Client: The target is the ATP-cone domain of the transcriptional repressor NrdR from Limosilactobacillus reuteri subsp. reuteri: LLVIKKDGTRQEFSRQKILNGIVRSAEKRPVSMERLTKIADKVEKQIRSIGESEVSSQIIGKFVMNELKGVDEIAYIRFASVYRQFKDVDA

The starting antibody Fv, numbered sequentially along each chain, is: VH: EVQLQESGPGLAKPSQTLSLTCSVTGSSVTSDVWNWIRKFPGNKLEYMGYIDFEGNSDYNPSLKSQISITRDTSKNHYYLQLNSVTTEDTATYYCAREDISYDLLDVWGTGTTVTVSS VL: DIVLTQSPASLPVSLGQRATISCRASKSLDELFAIFLHWYQQKPGQPPKPLIYLVSNLQSGVPARFSGSGSGTDFTLNIHPVEEEDAATYYCQHYANARFTFGGGTKLEIK

Here is the predicted structure of the unmutated complex.
Amino acid sequence: LLVIKKDGTRQEFSRQKILNGIVRSAEKRPVSMERLTKIADKVEKQIRSIGESEVSSQIIGKFVMNELKGVDEIAYIRFASVYRQFKDVDA
Amino acid sequence: EVQLQESGPGLAKPSQTLSLTCSVTGSSVTSDVWNWIRKFPGNKLEYMGYIDFEGNSDYNPSLKSQISITRDTSKNHYYLQLNSVTTEDTATYYCAREDISYDLLDVWGTGTTVTVSS
Amino acid sequence: DIVLTQSPASLPVSLGQRATISCRASKSLDELFAIFLHWYQQKPGQPPKPLIYLVSNLQSGVPARFSGSGSGTDFTLNIHPVEEEDAATYYCQHYANARFTFGGGTKLEIK
């Protein structure tokens, strides 16, 4: 499973990179590591259920945002601010 | 407008405890993440640590045995305490607010210089 | 831990010319959605202030003559054309694991 980055480059899918992004967004927020790990696992399952050999990082970001929305408002805004920079080129 | 101002002794002797205050105006110490950074002679910056929204602190591992960061919500201050200082702790000390959206230090105090000498 | 190495340590430049400041990281800073590499400017007698965030985005009020670029381990701050008010020390900074790491600084001097 490959991830297609914004610049068109491809990287092997890494759950750890998704988890790292989620953890960064929740740093200094009252959200347990257990909760964040479950988000990463759920996002991985969603990505793999698409059934494609390649997935865009934009789609991954959308899944992460959807899961964070109900967990911590500041972590969600923090992730969305970074994701918006990434998305603004395509929107 | 958020403003920060450091205050401290200016001069300390080796082995003493250095205590610095950051006075915050324009925001509450409970509403943001607050940091301490120091600049050594020669212009090198070193990150020291933070105190978060809930009053929990964490520190640069290199300083962990010496450092404490606390706050006083009624005075709207936060503090740096550095134990057992040496001449290597001579620096300009800054307090700074974190823009948590991008993880950068967006508002800094004017700095207070501390010289550690016998 | 990540080390940021800036070069040059001192950069004399003439007004109107281009200044190029390098920041090299000991490990790749690439993440899935962003690179948390920022630039600060510290003018004499002033505290540092943010200049560029996430590699290439200008802070509000920063003139368009400043630009940032890079990926992986290599990052660049460019100033063109250099103005008198740009005389300052410039720092790159990375954020990871709830901590901030700074480069050693580059002092820009106007010839």
């Amino acid at each position: 499973l490959l991830v297609i980055k914004k610049d068109g480059t491809r990287q092997e899918f890494s759950r750890q990179k998704i988890l790292n992004g989620i953890v960064r967004s929740a740093e200094k927020r009252p959200v347990s590591m257990e909760r964040l790990t479950k988000i990463a696992d759920k996002v991985e399952k969603q990505i793999r259920s698409i059934g494609e050999s390649e997935v865009s990082s934009q789609i991954i970001g959308k899944f992460v945002m959807n899961e964070l929305k109900g967990v911590d408002e500041i972590a969600y805004i923090r992730f969305a601010s970074v994701y918006r920079q990434f998305k603004d080129v395509d929107a | 407008e958020v403003q920060l101002q450091e205050s401290g002794p200016g001069l300390a002797k080796p082995s003493q405890t250095l205590s610095l205050t950051c006075s915050v105006t324009g925001s509450s110490v409970t509403s943001d993440v607050w940091n301490w950074i120091r600049k050594f002679p020669g212009n090198k910056l070193e990150y020291m640590g933070y105190i978060d929204f809930e009053g929990n602190s964490d520190y640069n591992p290199s300083l962990k045995s010496q450092i404490s960061i606390t706050r006083d919500t009624s005075k709207n201050h936060y503090y740096l305490q550095l134990n057992s200082v040496t001449t290597e702790d001579t620096a300009t000390y800054y307090c700074a607010r974190e823009d948590i959206s991008y993880d950068l230090l967006d508002v800094w105090g004017t700095g207070t210089t501390v010289t550690v000498s016998s | 831990d990540i080390v940021l190495t800036q070069s040059p340590a001192s950069l004399p430049v003439s007004l109107g010319q281009r200044a190029t400041i390098s920041c090299r990281a000991s490990k790749s800073l690439d993440e899935l959605f962003a690179i948390f590499l920022h630039w600060y400017q510290q003018k004499p007698g002033q505290p540092p202030k943010p200049l560029i965030y996430l590699v290439s985005n200008l802070q509000s009020g920063v003139p368009a003559r400043f630009s940032g670029s890079g990926s992986g381990t290599d990052f660049t701050l460019n100033i063109h054309p250099v103005e008198e008010e740009d005389a300052a020390t410039y720092y790159c900074q990375h954020y990871a694991n709830a901590r901030f790491t700074f480069g050693g600084g580059t002092k820009l001097e106007i010839k």

Consultant: All the structures and effects we discuss are computational predictions for the binding interface, not measurements.

Client: What does light L54H do in the first round?

Consultant: Predicted binding is essentially unchanged. Light Leu54, in CDR-L2, rests against target Gln85, and histidine hydrogen-bonds to it instead. Small gains elsewhere come with losses, including the salt bridge from heavy Asp103 to target Arg24. The starting design remains the current lead.

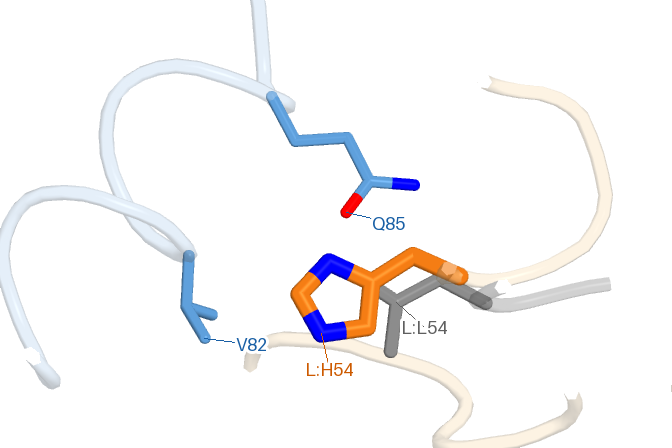
Light L54H beside target Val82 and Gln85, with the old side chain gray, the new one orange and target residues blue. Throughout, dashed lines are the polar contacts of just the one model drawn; the discussion ignores those that don't recur across predictions.

Client: And heavy S101R?

Consultant: That gives a better predicted binder, which becomes the current lead. Heavy Ser101, in CDR-H3, only grazes the target helix bearing Arg78, Ser81 and Val82, whereas the longer arginine settles against Ser81. Heavy Glu54 also gains a salt bridge to target Arg29, and light Phe33 shifts from target Ile60 toward Phe86. The arginine forms no salt bridge itself, so its reach or these adjustments may be what helps.

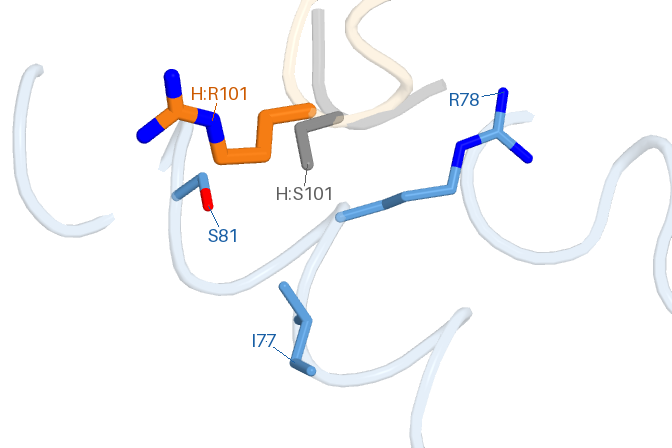
Heavy S101R with target Ile77, Arg78 and Ser81.

Client: What about light L32D?

Consultant: It leaves predicted binding about the same. In CDR-L1, light Leu32 touches target Ile18, while aspartate lies against target Lys17 without forming a salt bridge. Neighboring light Phe33 loses some packing, yet the rearrangement seems to cost little. Leucine stays.

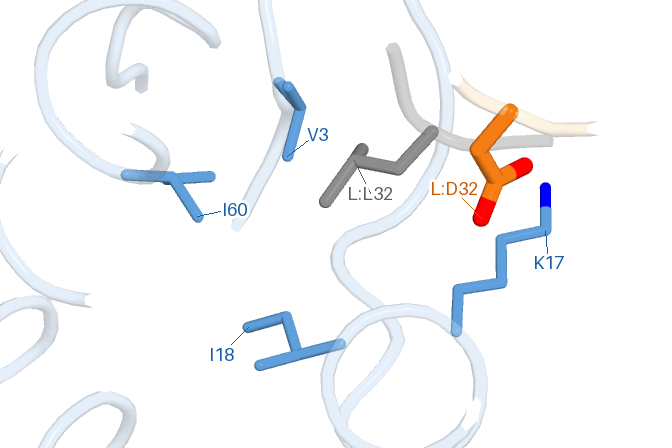
Light L32D with target Val3, Lys17, Ile18 and Ile60.

Client: How does light F33W fare?

Consultant: The modelled interface improves. Light Phe33 sits among the target helices, against Ser57, Gly61, Phe79, Tyr83 and Phe86. Tryptophan gives up Tyr83 but extends to Ile18, Ile60 and Val64, and hydrogen-bonds to the backbone of Ser57. Its larger ring probably fills this hydrophobic pocket more fully, while offering an NH donor that phenylalanine lacks. It joins heavy Arg101 in the current lead.

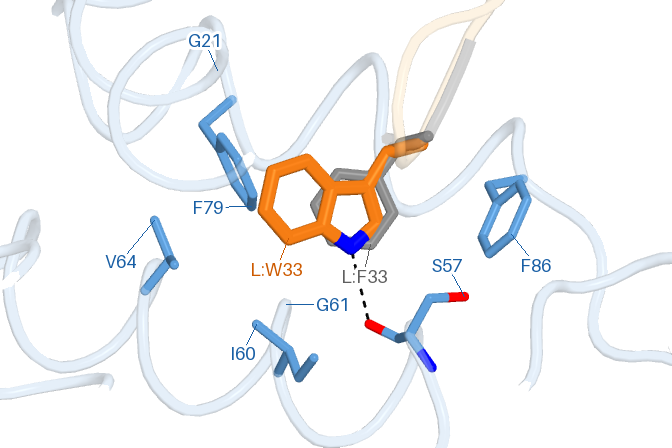
Light F33W among target Gly21, Ser57, Ile60, Gly61, Val64, Phe79 and Phe86.

Client: And light E31W, in the same loop?

Consultant: This is a poorer predicted binder. Light Glu31 forms a salt bridge with target Arg24, which tryptophan exchanges for contact with target Gly21. Light Trp33 also loses target Ile18 and Val64, and light Tyr95 loses its backbone hydrogen bond to Arg24. The bulky ring likely both removes a useful charge and unsettles the pocket nearby, so we keep glutamate.

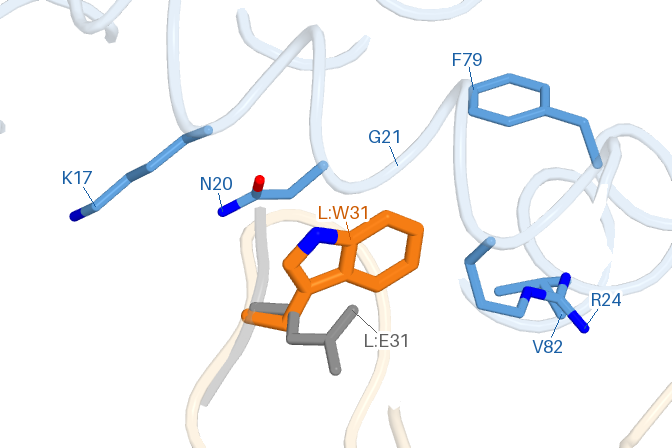
Light E31W near target Lys17, Asn20, Gly21, Arg24, Phe79 and Val82.

Client: What happens with light L32Q?

Consultant: Predicted binding holds roughly level. In the current lead, light Leu32 lies against target Ser57, and glutamine meets target Ile18 instead. As with aspartate, a polar side chain is tolerated, suggesting that little depends on leucine's hydrophobicity. The change is not kept.

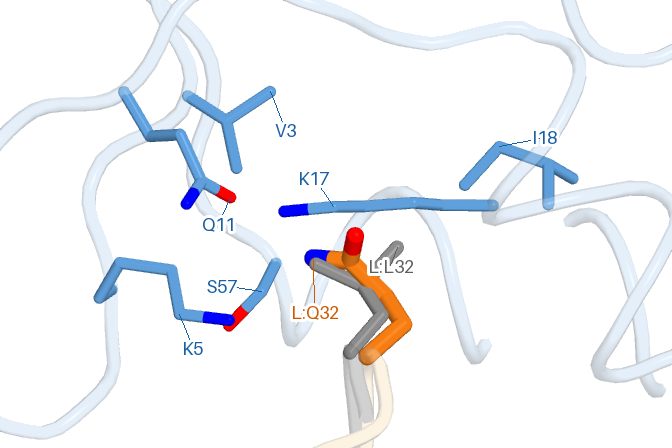
Light L32Q with target Val3, Lys5, Gln11, Lys17, Ile18 and Ser57.

Client: What does heavy F53D bring?

Consultant: The modelled interface deteriorates. Heavy Phe53, in CDR-H2, only brushes Lys28 and Arg29 in a target loop, and aspartate makes a salt bridge with Arg29. The contacts alone don't explain the decline. Possibly an exposed charge pair cannot repay the loss of the ring, especially with heavy Glu54 already serving that arginine. Phenylalanine stays.

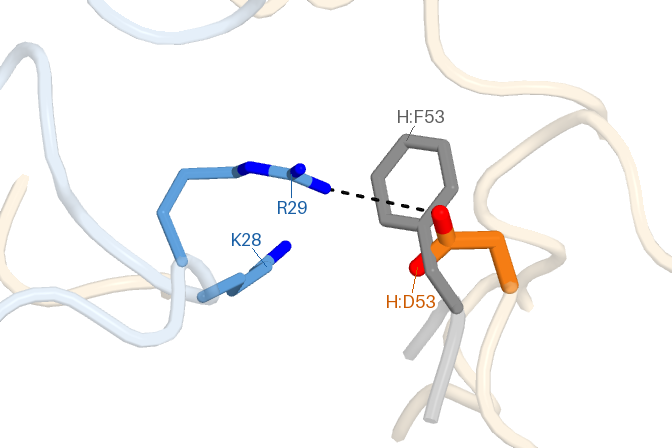
Heavy F53D beside target Lys28 and Arg29.

Client: How about light Y53N?

Consultant: Predicted binding is effectively unchanged. Light Tyr53 is a framework residue leaning on target Gln85, which the shorter asparagine scarcely reaches. Light Asn57 picks up a hydrogen bond to that glutamine, perhaps compensating. The current lead keeps its tyrosine.

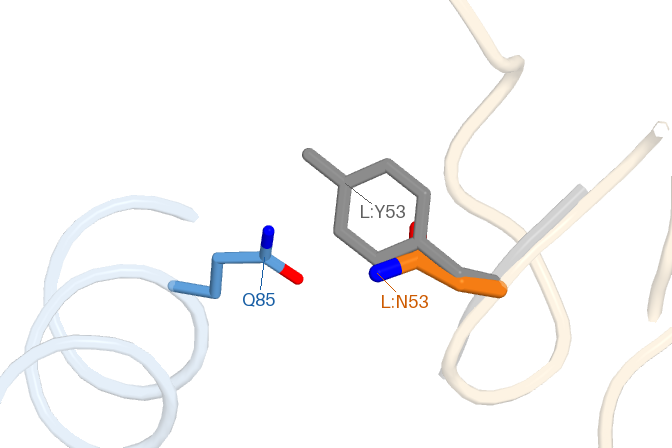
Light Y53N beside target Gln85.

Client: And heavy Y50E?

Consultant: Predicted binding is reduced. Heavy Tyr50, in CDR-H2, lies against target Lys28. Glutamate keeps contact and adds a salt bridge, but heavy Val33 loses its hold on the lysine. Since heavy Glu98 already supplies a countercharge, a ring supporting the lysine's hydrocarbon stem may be worth more than another acid. We retain tyrosine.

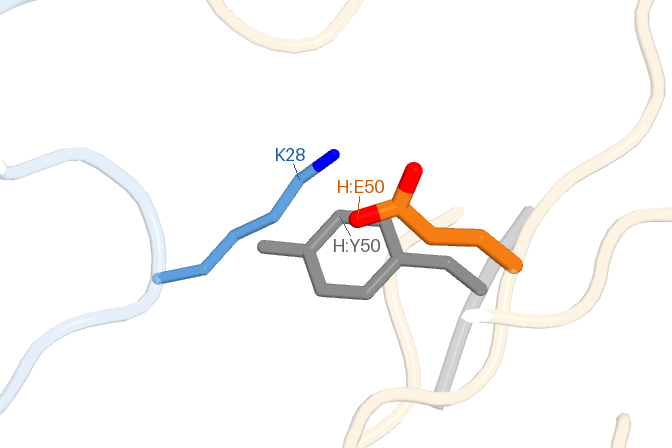
Heavy Y50E beside target Lys28.

Client: What comes of light L54F?

Consultant: The modelled interface is about as good as before. Phenylalanine keeps leucine's contact with target Gln85 and adds Val82, but heavy Arg101 and Tyr102 lose packing against the same helix. Contact seems to be redistributed, and as with histidine there is no net benefit. Light Leu54 remains.

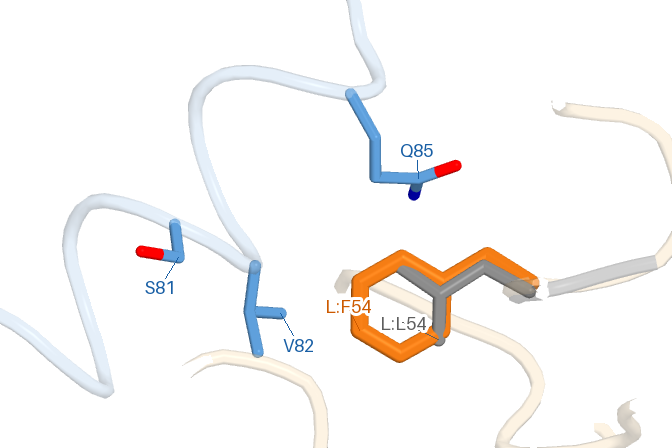
Light L54F with target Ser81, Val82 and Gln85.

Client: What does light L32F do?

Consultant: It leaves predicted binding much the same. Where leucine meets target Ser57, phenylalanine also reaches Val3, Lys17 and Ile18, with a backbone hydrogen bond to Lys5. However, light Trp33 loses its hydrogen bond to the Ser57 backbone, which may offset the gain. With acidic, polar and aromatic replacements all neutral, this position looks permissive, and leucine stays.

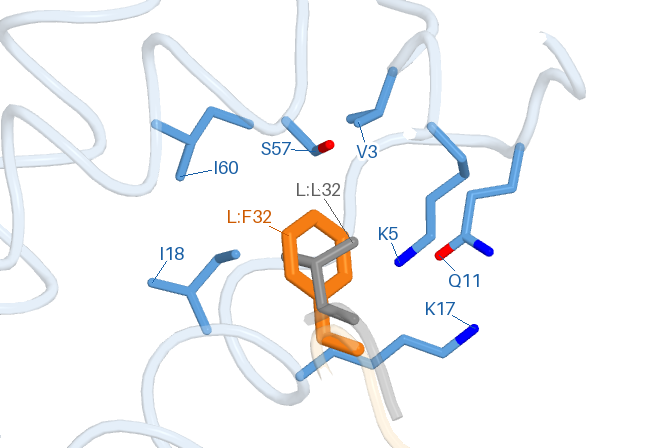
Light L32F with target Val3, Lys5, Gln11, Lys17, Ile18, Ser57 and Ile60.

Client: And light A34L?

Consultant: There is no clear shift in predicted binding. Light Ala34, in CDR-L1, hardly meets target Val82, while leucine covers Val82, Gln85 and Phe86. Meanwhile heavy Tyr102 and light Leu54 lose their packing with Gln85, and light Trp33 loses target Ile18. The leucine may largely be taking over surface that was already used, and it is not carried forward.

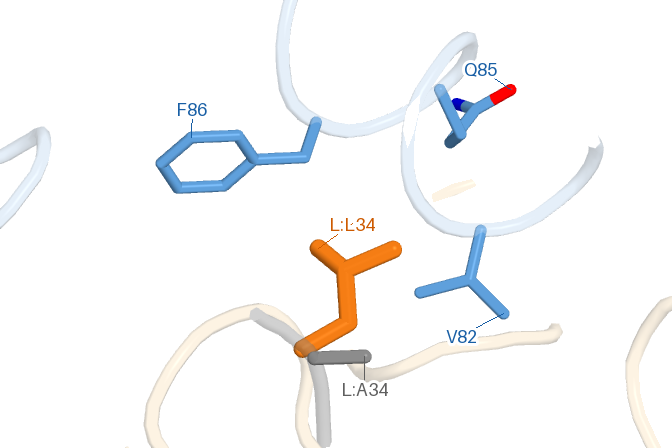
Light A34L with target Val82, Gln85 and Phe86.

Client: What is the result of heavy E98Y?

Consultant: It is a far poorer predicted binder. Heavy Glu98, in CDR-H3, forms a salt bridge with target Lys28. With tyrosine, the prediction yields no reliable arrangement of the complex, so I cannot describe new contacts. The missing charge, the extra bulk or both could be responsible. We keep glutamate.

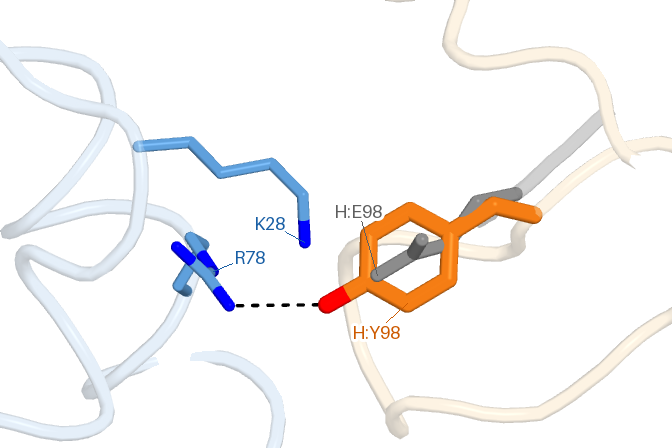
Heavy E98Y with target Lys28 and Arg78.

Client: And heavy D103Y?

Consultant: Predicted binding is greatly reduced. Heavy Asp103, also in CDR-H3, makes salt bridges with target Arg24 and Arg78. Tyrosine lies against both and against target Glu27, and hydrogen-bonds to Arg78 and the Arg24 backbone. Those neutral contacts apparently cannot replace a negative charge between the arginines, so aspartate remains.

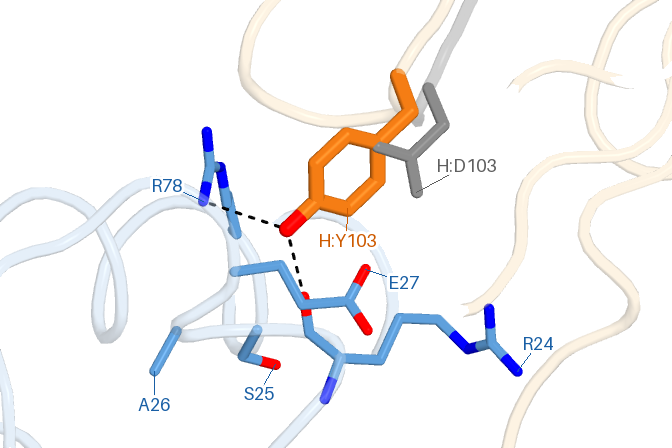
Heavy D103Y with target Arg24, Ser25, Ala26, Glu27 and Arg78.

Client: How does light F36K turn out?

Consultant: The modelled interface deteriorates. Light Phe36, in CDR-L1, rests against target Arg24 and Val82, and lysine all but loses both. Neighboring residues gain some packing, but light Tyr95 loses its backbone hydrogen bond to Arg24. Replacing a flat nonpolar face with a positive charge beside an arginine is probably unfavorable on both grounds. Phenylalanine stays.

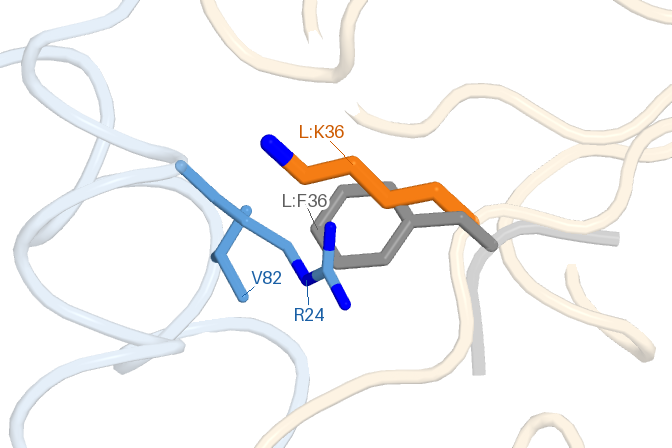
Light F36K beside target Arg24 and Val82.

Client: What about light Y95T?

Consultant: Predicted binding is improved. Light Tyr95, in CDR-L3, touches and hydrogen-bonds to target Glu27, and makes a backbone hydrogen bond to target Arg24. Threonine keeps only the backbone bond. Around it, though, light Asn97 gains a backbone hydrogen bond to Glu27, light Ala98 meets target Lys28, and light Glu31 adds packing with Arg24. The smaller side chain may let the loop seat more closely. It enters the current lead.

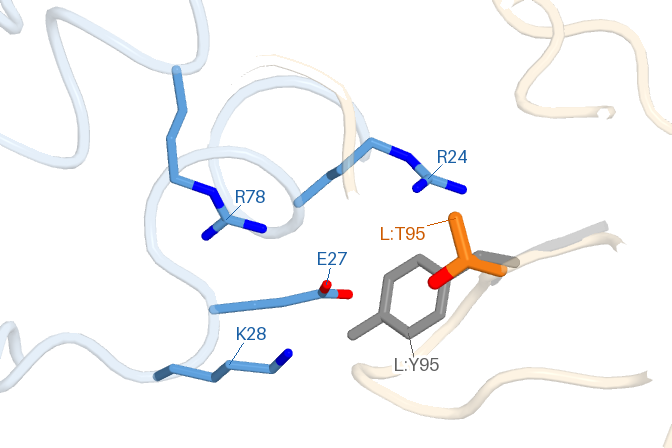
Light Y95T with target Arg24, Glu27, Lys28 and Arg78.

Client: And heavy F53W?

Consultant: Predicted binding is about unchanged. Heavy Phe53 now touches target Ile74, and tryptophan adds target Lys28 and Arg29. But heavy Glu54 loses its salt bridge to Arg29, and light Ala98 loses Lys28, plausibly cancelling the gain. Either ring serves where aspartate does not, and we keep phenylalanine.

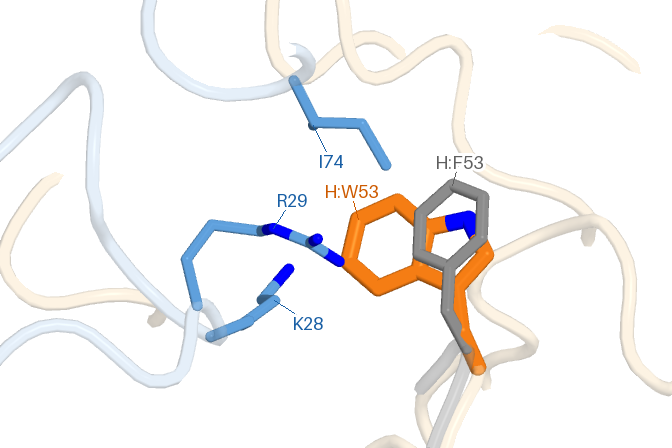
Heavy F53W with target Lys28, Arg29 and Ile74.

Client: Which design is best overall?

Consultant: The one carrying heavy S101R and light F33W+Y95T. It is a far better predicted binder than the start, and its interface is modelled with confidence.

Its sequence is: VH: EVQLQESGPGLAKPSQTLSLTCSVTGSSVTSDVWNWIRKFPGNKLEYMGYIDFEGNSDYNPSLKSQISITRDTSKNHYYLQLNSVTTEDTATYYCAREDIRYDLLDVWGTGTTVTVSS VL: DIVLTQSPASLPVSLGQRATISCRASKSLDELWAIFLHWYQQKPGQPPKPLIYLVSNLQSGVPARFSGSGSGTDFTLNIHPVEEEDAATYYCQHTANARFTFGGGTKLEIK

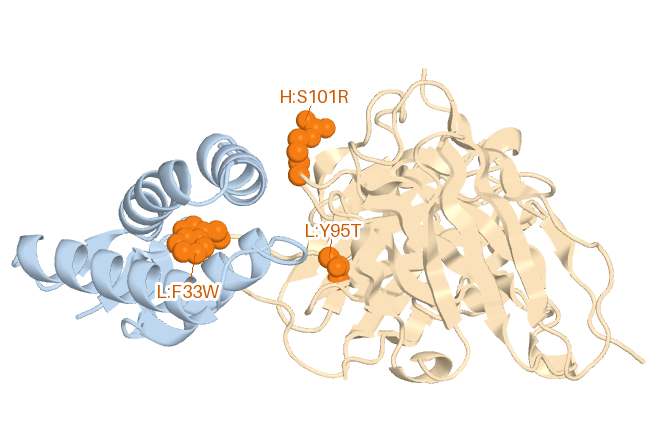
The whole final complex, with the target pale blue, the binder pale orange and side chains that differ from the start as orange spheres.

Client: So what does this target want from a binder?

Consultant: The predictions favor acids facing its basic residues: heavy Asp103 between target Arg24 and Arg78, heavy Glu98 at target Lys28, and light Glu31 at Arg24. Aromatic replacements at these positions reduce predicted binding, most severely at the heavy-chain pair.

They also favor tryptophan at light 33, filling the pocket around target Ile60, Val64, Phe79 and Phe86 and bonding to the Ser57 backbone. Rings are preferred at light 36, against target Arg24 and Val82, and at heavy 50 and 53, beside the target's Lys28 loop. Avoid trading those rings for charges, even when a new salt bridge appears.

Long arginine is favored over serine at heavy 101, by target Ser81, and small threonine over tyrosine at light 95, where CDR-L3 holds the target through backbone bonds. Light 32, 34, 53 and 54 tolerate the changes tried without predicted gain. Added bulk appears to help only when it does not cost the neighbors as much as it brings.